# Editing a minibinder against a Nitrospina DF family (seleno)protein

The target is a DF family (seleno)protein from Nitrospina.

Target sequence: MKIELLYFENCPNSKPALELLQDVIRQEGLNFPVQSIAVETLDDAEKHRFPGSPTIRIDGLDVEGEVRYPFGLGCRIYLVDGNTHYWPPRKWIEEAIRKRRDSR

Starting binder: GSRRVVRIKAGDGTDVVIVTLERDEETGEIDLQFELDLDPGSPLFDAVIRIMAESGRVQAFSPNEFRMVLTAERAEELIAALEREAQQ

The predicted pose of the binder on its target:
């Protein structure tokens, strides 16, 4: 299982997202490292298909699901049950990890 | 590509959102850049952000500057929805 956190260096939301992701990994009894990928340029953002910081991917799949453009060096806004959030909620991370564990 | 500026006004006639739209000639999609002249956390600010996020993926570049990419149809629907919300 490949667990990635993509971010830009000055994003204030990446640290809370990493802490939550690490807590969910521990909760699930897993010992996979989080691969943190700094996205520093617009070329990097396009290369990684980066829709903004933070982005969490499990086996290359975004925890929000299908993601549409833009690619860029901005803070990503998540809509969760009608409310705006600045990183993925615990439930989406849990479901994405469990789905990959169960797809054997 | 072609560039268009839309000024979304509150009921008192003040500009509360400025949207710059630019069409990508290769894809036909619209790049929308938003400047919000609203206090972050105010009810109208929160409503504008929610309407944007319901329409597509949103990136923030400052407390008041945002970007989206949408189809032309969805961009016009978003503009209309924001205009209705601002008139409240």
């Amino acid at each position: 299982m490949k667990i990635e956190l993509l971010y830009f260096e000055n994003c204030p939301n990446s640290k809370p997202a990493l802490e939550l992701l690490q807590d969910v990994i521990r909760q699930e009894g897993l010992n996979f490292p989080v691969q943190s990928i700094a996205v520093e340029t617009l070329d990097d953002a396009e290369k990684h298909r980066f829709p903004g910081s933070p982005t969490i991917r499990i086996d290359g799949l975004d925890v929000e699901g299908e993601v549409r453009y833009p690619f860029g060096l901005g803070c990503r806004i998540y809509l969760v049950d009608g409310n705006t959030h600045y990183w993925p909620p615990r439930k989406w991370i849990e479901e994405a990890i469990r789905k990959r564990r169960d797809s054997r | 590509g072609s560039r268009r500026v839309v000024r979304i006004k509150a009921g008192d006639g003040t500009d509360v959102v400025i949207v710059t739209l630019e069409r990508d000639e290769e894809t036909g999609e619209i790049d929308l850049q938003f400047e919000l002249d609203l206090d972050p956390g105010s009810p109208l600010f929160d409503a504008v952000i929610r309407i944007m996020a319901e329409s597509g993926r949103v990136q923030a570049f400052s407390p008041n500057e945002f970007r989206m990419v949408l189809t032309a149809e969805r961009a016009e629907e978003l503009i209309a929805a924001l205009e209705r919300e601002a008139q409240q």

All structures and binding outcomes here are computational predictions, and none comes from an assay.

## The binder's first helix and the loop after it

Design 1. How do A53→F and R57→V alter the way the binder recognises the target? Binder A53 touches target L79. Binder R57 forms a salt bridge with target E64 and a hydrogen bond to the E66 backbone, and lies against V67, close to the like-charged R76.

Prediction: Recognition worsens. No reliable bound arrangement emerges, so neither edit can be singled out, and the starting binder remains the working design.

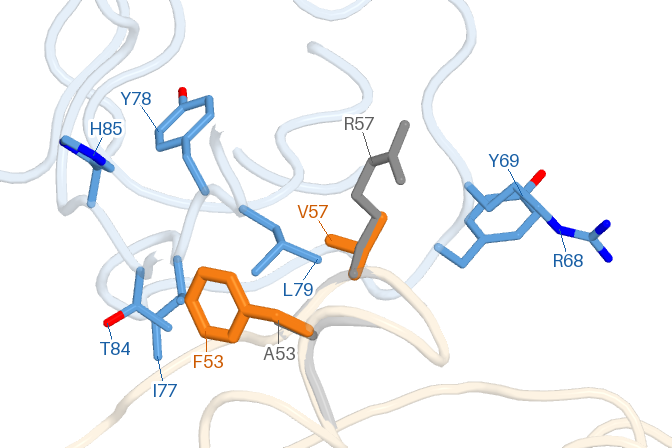
A53→F and R57→V overlaid on the earlier pose near target R68, I77 and L79, with old side chains gray, new ones orange and target residues blue. Each close-up shows one of several predicted models, with close polar atoms joined by dashes; some don't hold up in repeat predictions, and the text doesn't count them.

Design 2. Do R57→D, R67→L and M68→F do anything to binding at all? Besides the salt-bridging R57, these replace binder R67, which rests on target P70, and binder M68, which only grazes it.

Prediction: Yes, they weaken it, and are dropped. The binder's placement is uncertain, though an aspartate near target E64 and E66 could be repelled.

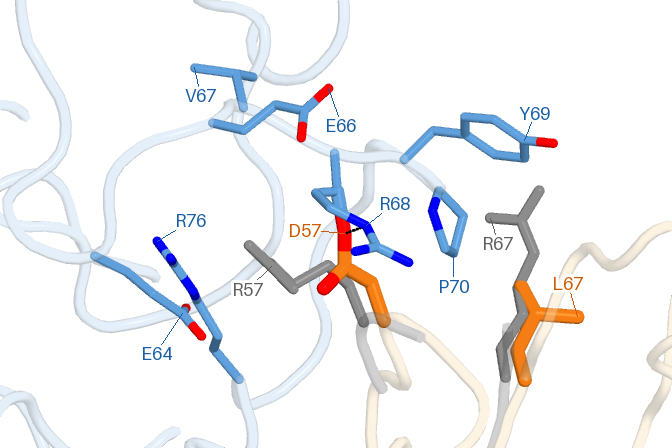
R57→D and R67→L near target E64, E66 and P70.

Design 3. Does R57→L alone, replacing the arginine that pairs with target E64, bring about stronger binding than that of the working design?

Prediction: Yes, much stronger binding results, and this becomes the working design. Leucine gives up the salt bridge and lies against target P51 and R76. Nonpolar contact without charge repulsion probably suits this spot, although valine and aspartate, accompanied by other edits, bring no such gain.

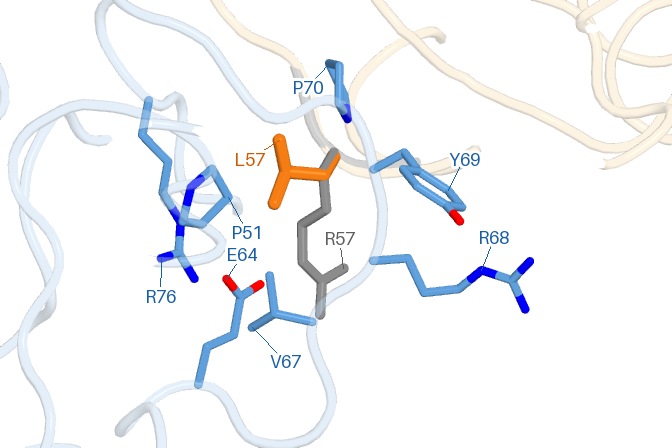
R57→L among target P51, E64 and R76.

## The binder's strands

Design 4. Will E54→A, Q59→V and F61→Q let the binder engage the target more strongly? Binder E54 touches target L79, and binder F61 touches target G74. Binder Q59 hydrogen-bonds to the backbone of target P51, P70 and G74.

Prediction: No, far less strongly, so the edits are discarded. There is no dependable model of the complex, but trimming three contacting side chains plausibly removes too much interface.

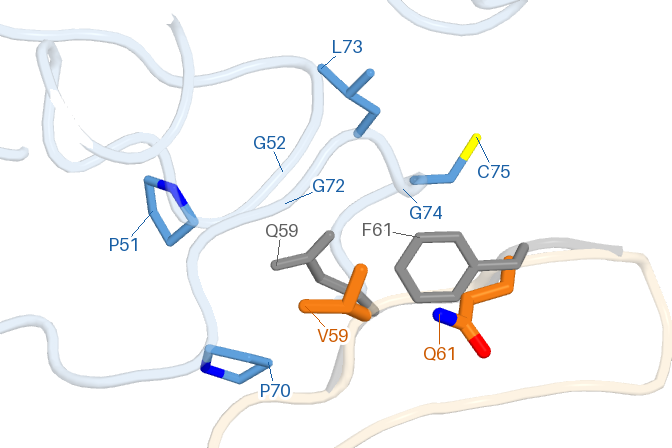
Q59→V and F61→Q overlaid on the earlier pose near target P51, P70 and G74.

Design 5. If the binder carried F61→H, F66→N and R67→H, would its binding get stronger? The old residues touch target G74, I77 and P70, respectively.

Prediction: No, it would weaken sharply, and none is kept. The binding arrangement is again unresolved; losing nonpolar cover over target I77 is one possible cause.

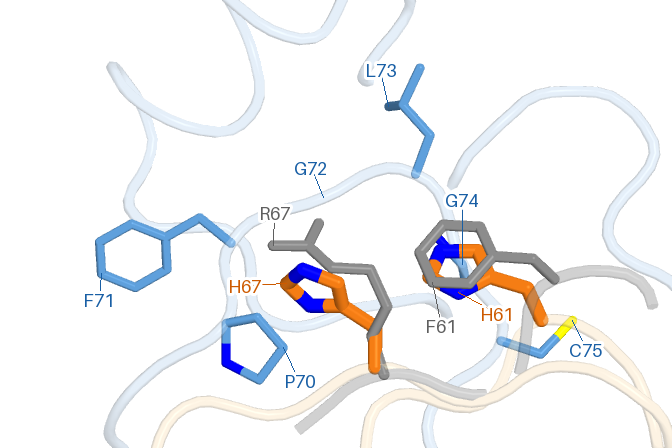
F61→H and R67→H overlaid on the earlier pose along target P70 to C75.

Design 6. After E29→L, Q59→L and F61→H, does the binder bind more or less avidly? Binder E29 has a salt bridge with target R68, while binder Q59 and F61 meet the target loop around G74.

Prediction: More avidly, it seems, and all three join the working design. Binder L29 meets target Y69, binder L59 covers target P70, G72 and G74, and binder H61 hydrogen-bonds to the target L73 backbone. Glycines leave a flat surface and accessible backbone, which may suit a leucine paired with a polar neighbour, but no edit is isolated.

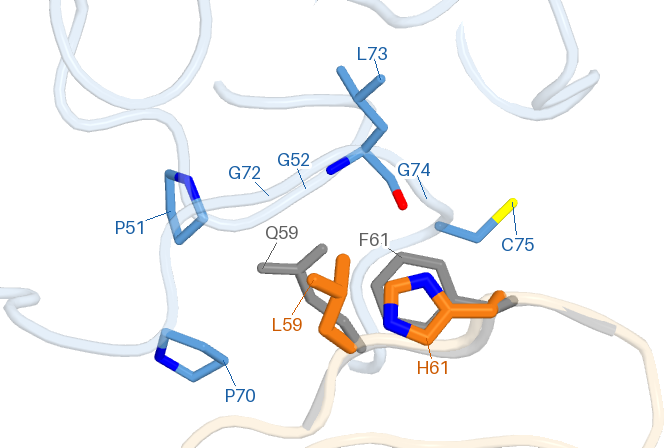
Q59→L and F61→H against target P70, G72, L73 and G74.

## The loop and helix flanking the binder's fourth strand

Design 7. How does L57→N alter recognition of the target? Binder L57 now touches target P51, V67 and P70.

Prediction: Recognition is essentially unchanged, so leucine stays. Asparagine hydrogen-bonds to the target P51 backbone and touches R68, while binder L29 loses target Y69. Polar gains may balance nonpolar losses.

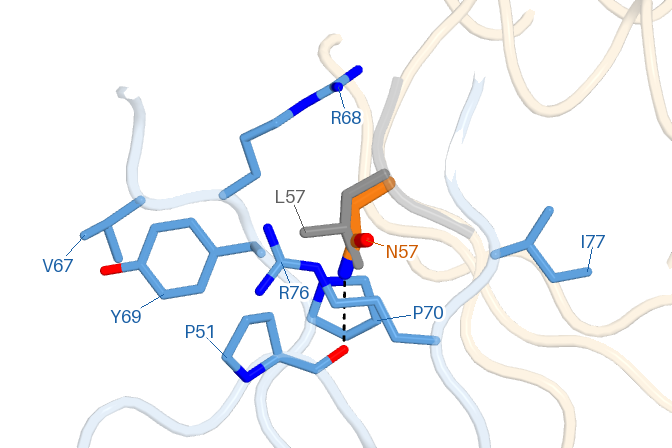
L57→N near target P51, V67, R68 and P70.

Design 8. Do I49→V, R50→L and L59→V do anything to binding? Binder I49 lies against target I77 and T84, binder R50 skims target L79, G82 and T84, and binder L59 covers the glycine-rich target loop.

Prediction: Yes, they weaken it greatly, and are set aside. Binder V49 hardly reaches its partners, L50 makes only glancing contact, and V59 loses target G72. The valines are probably too short, though all three edits share the result.

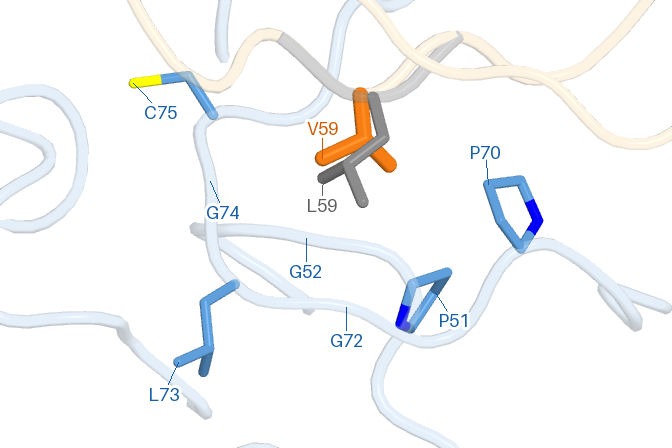
L59→V beside target P70, G72 and G74.

Design 9. Does I49→L, at the position touching target I77 and T84, bring about stronger binding?

Prediction: No; binding roughly matches the working design, which keeps isoleucine. Leucine retains target T84 but loses I77, and its equal size may explain why it is tolerated.

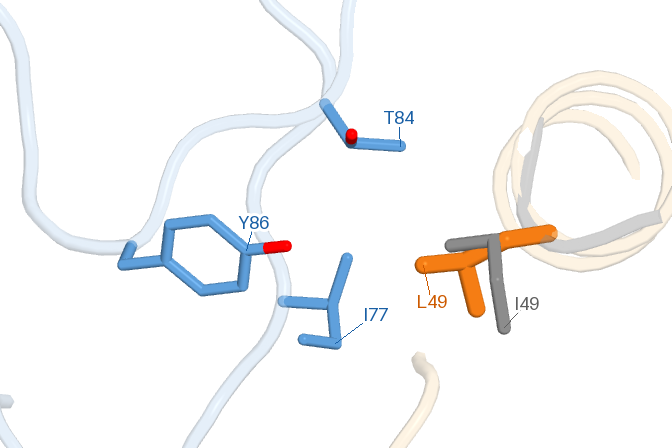
I49→L near target I77, T84 and Y86.

Design 10. Will S55→A and R74→E let the binder engage more strongly? Neither binder residue has a lasting target contact.

Prediction: No, about as strongly, and neither is adopted here. The replacements also form no stable contact, which fits the neutral result.

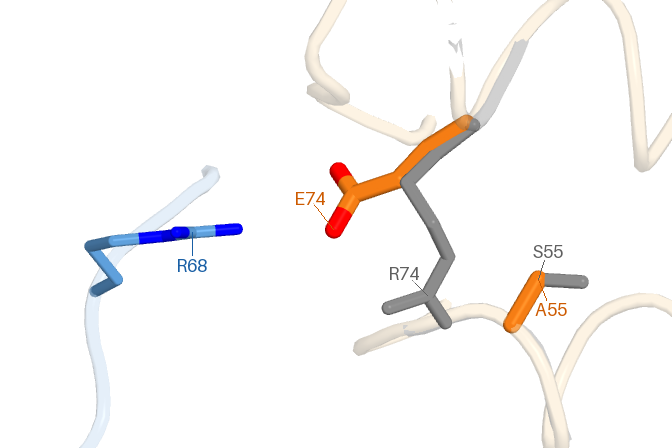
S55→A and R74→E with target R68.

Design 11. If the binder carried V58→N and R67→Q, would binding get stronger? Binder V58 rests against target I77 and shares a backbone hydrogen bond with it. Binder R67 touches target P70 and bonds to the F71 backbone.

Prediction: No, it would weaken considerably, so both are dropped. Binder N58 keeps the backbone pairing and adds hydrogen bonds to target P51 and P70, but loses the nonpolar contact with I77. Binder Q67 loses the bond to target F71, and contacts with target Y69, L79 and T84 vanish elsewhere. The new bonds apparently cannot repay these losses.

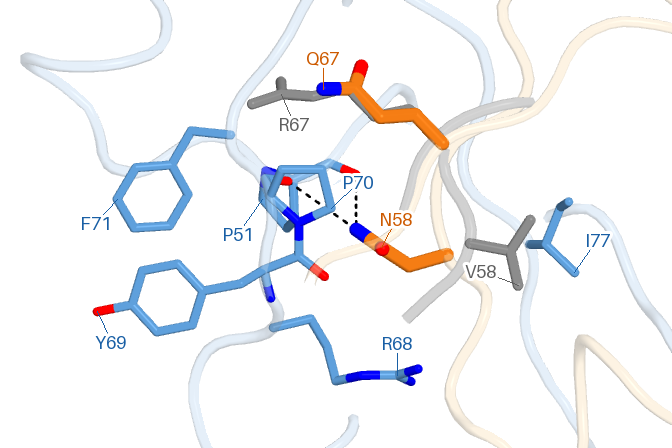
V58→N and R67→Q near target P51, P70, F71 and I77.

Design 12. After A53→I and E54→W, is binding more or less avid? Both old residues touch target L79.

Prediction: Much less avid, it seems, and the working design stands. Binder I53 reaches target I77, L79 and T84, and binder W54 stays on L79, but binder I49 loses target T84. The added bulk may push the helix out of place.

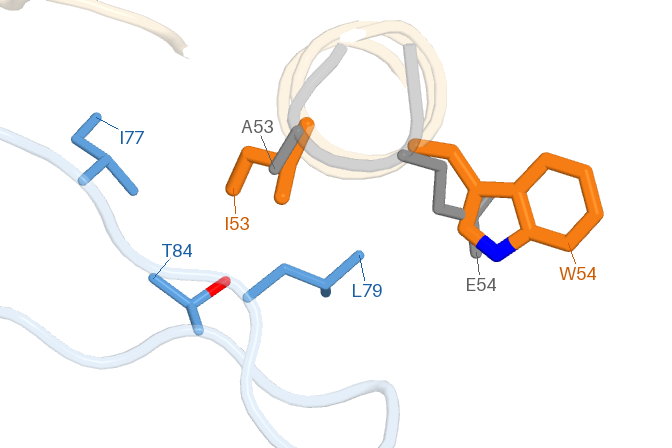
A53→I and E54→W against target I77, L79 and T84.

## The centre and margins of the interface

Design 13. How do S2→P, L57→N and R74→E alter recognition? Binder L57 touches target P51, V67 and P70, while binder S2 and R74 have no regular partners.

Prediction: Recognition improves, and all three enter the working design. Binder N57 now hydrogen-bonds to the backbone of both target P51 and P70; binder P2 and E74 make no persistent contact. L57→N and R74→E each appear in a neutral design above, so the gain may come from the combination or from proline, and the contacts do not settle which.

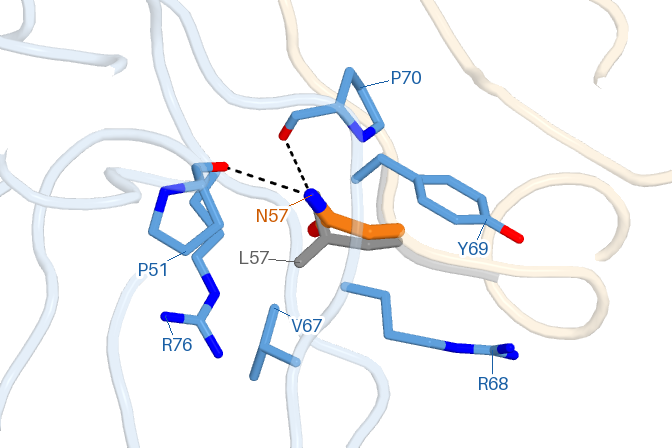
L57→N near target P51, R68 and P70.

Design 14. Do A53→Q, L59→I and L70→A do anything to binding? Binder A53 touches target L79, binder L59 now covers target G72, L73 and G74, and binder L70 brushes target Y69.

Prediction: Yes, they weaken it severely, and are discarded. Binder Q53 bonds to the target I77 backbone, binder I59 trades target L73 for P51 and P70, and binder A70 loses contact. Binder I49 and E54 also lose target T84 and L79, again suggesting that a larger residue 53 displaces the helix, though the other edits may contribute.

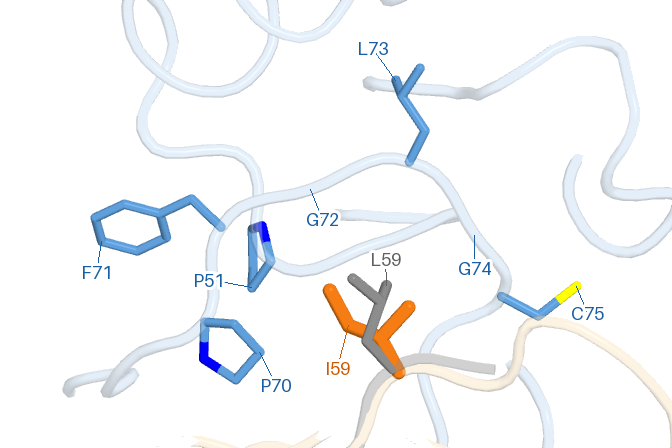
L59→I among target P51, P70, G72 and G74.

Design 15. Do I49→F, N57→H and L59→M bring about stronger binding? The old residues contact target I77 and T84, the P51 and P70 backbone, and G72 to G74, respectively.

Prediction: No, binding weakens, and none is kept. Binder F49 retains both partners and binder M59 trades target L73 for P51. Binder H57 bonds to target E64 and touches V67 and Y69; giving up asparagine's two backbone bonds may be part of the cost.

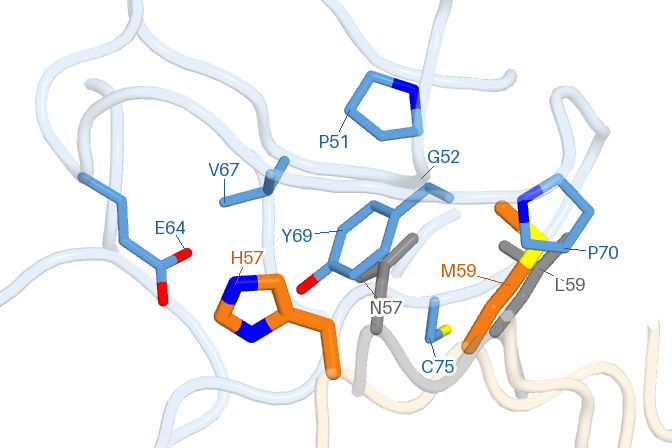
N57→H and L59→M near target P51, E64, V67 and Y69.

Design 16. Will R23→E, at a binder strand position with no lasting target contact, let the binder engage more strongly?

Prediction: No, about as strongly, so arginine stays. Glutamate also finds no partner, and the charge is probably too remote to matter.

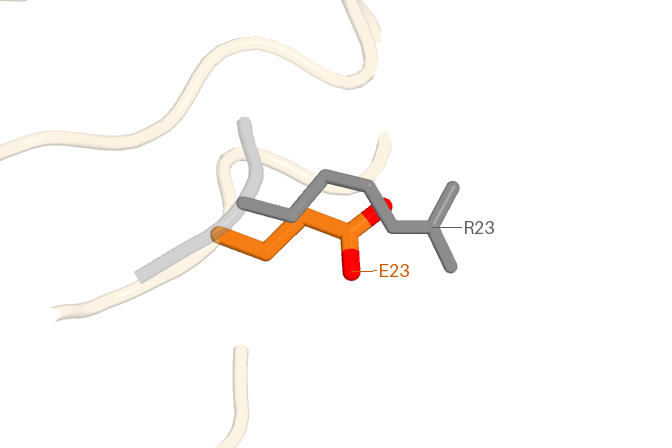
R23→E, with no target residue close enough to draw.

Design 17. If the binder carried S55→A alone, replacing a serine with no regular partner, would binding get stronger?

Prediction: No, it would stay about the same, and serine is retained. Alanine only grazes target R68, presumably too lightly to count.

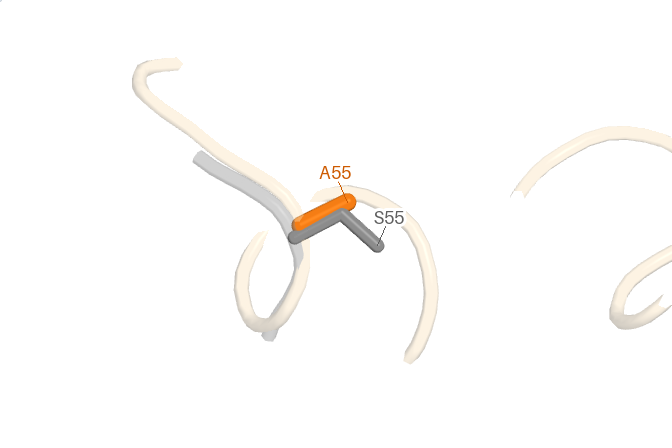
S55→A, with no target residue near enough to show.

Design 18. After I49→L and M68→T, does the binder bind more or less avidly? Binder I49 touches target I77 and T84, and binder M68 brushes target P70.

Prediction: More avidly, it seems, and both are kept. The new residues retain those contacts, while binder N57 gains target R68 and binder A60 loses side-chain contact with target C75. I49→L alone is neutral in an earlier background, so threonine or the pairing may be responsible; the contacts give no clear explanation.

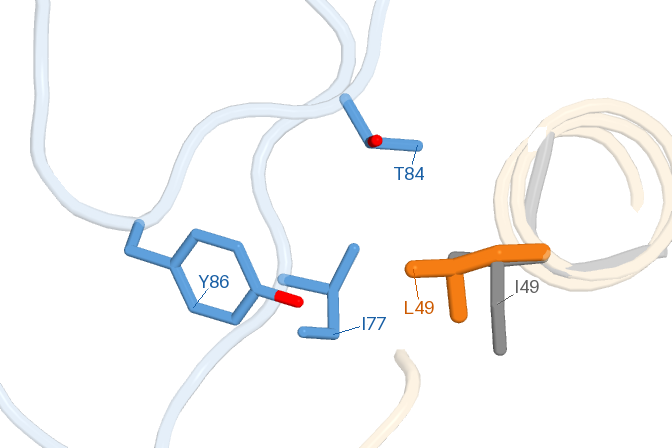
I49→L beside target I77, T84 and Y86.

## The whole interface

Design 18 is the best overall, with a confidently modelled interface and predicted binding far stronger than at the start. It carries S2→P, E29→L, I49→L, R57→N, Q59→L, F61→H, M68→T and R74→E.

Final binder: GPRRVVRIKAGDGTDVVIVTLERDEETGLIDLQFELDLDPGSPLFDAVLRIMAESGNVLAHSPNEFRTVLTAEEAEELIAALEREAQQ

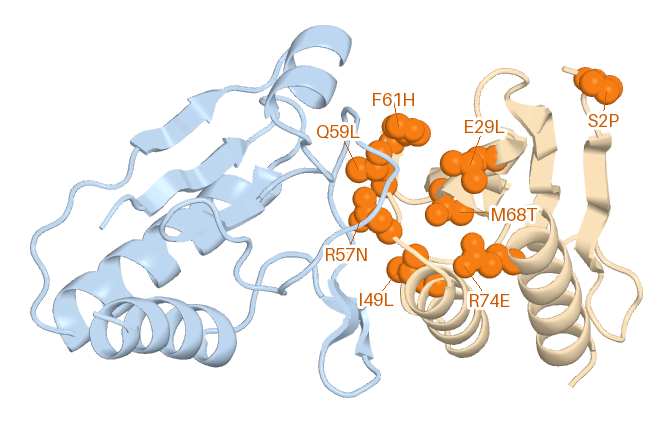
The final complex, with the target pale blue, the binder pale orange and side chains that differ from the start as orange spheres.

The predictions favor a binder whose V58 and A60 pair backbone to backbone with target I77 and C75, with V58 also giving I77 nonpolar cover. Around this anchor, they favor uncharged leucine or asparagine at binder 57, leucine at 59 over the target's P70 and G72, and histidine at 61 bonding to the target L73 backbone. On the binder's helix, isoleucine or leucine at 49 and a small alanine at 53 suit target I77, L79 and T84. At the edge, binder L29 and V69 meet target Y69, and binder E74 forms a salt bridge with target R68 in the final model.

The predictions disfavor arginine at binder 57. With less certainty, because the edits come in groups, they also disfavor bulk at 53, valine at 49, a polar residue at 58, valine, isoleucine or methionine at 59, and replacing F66 or R67.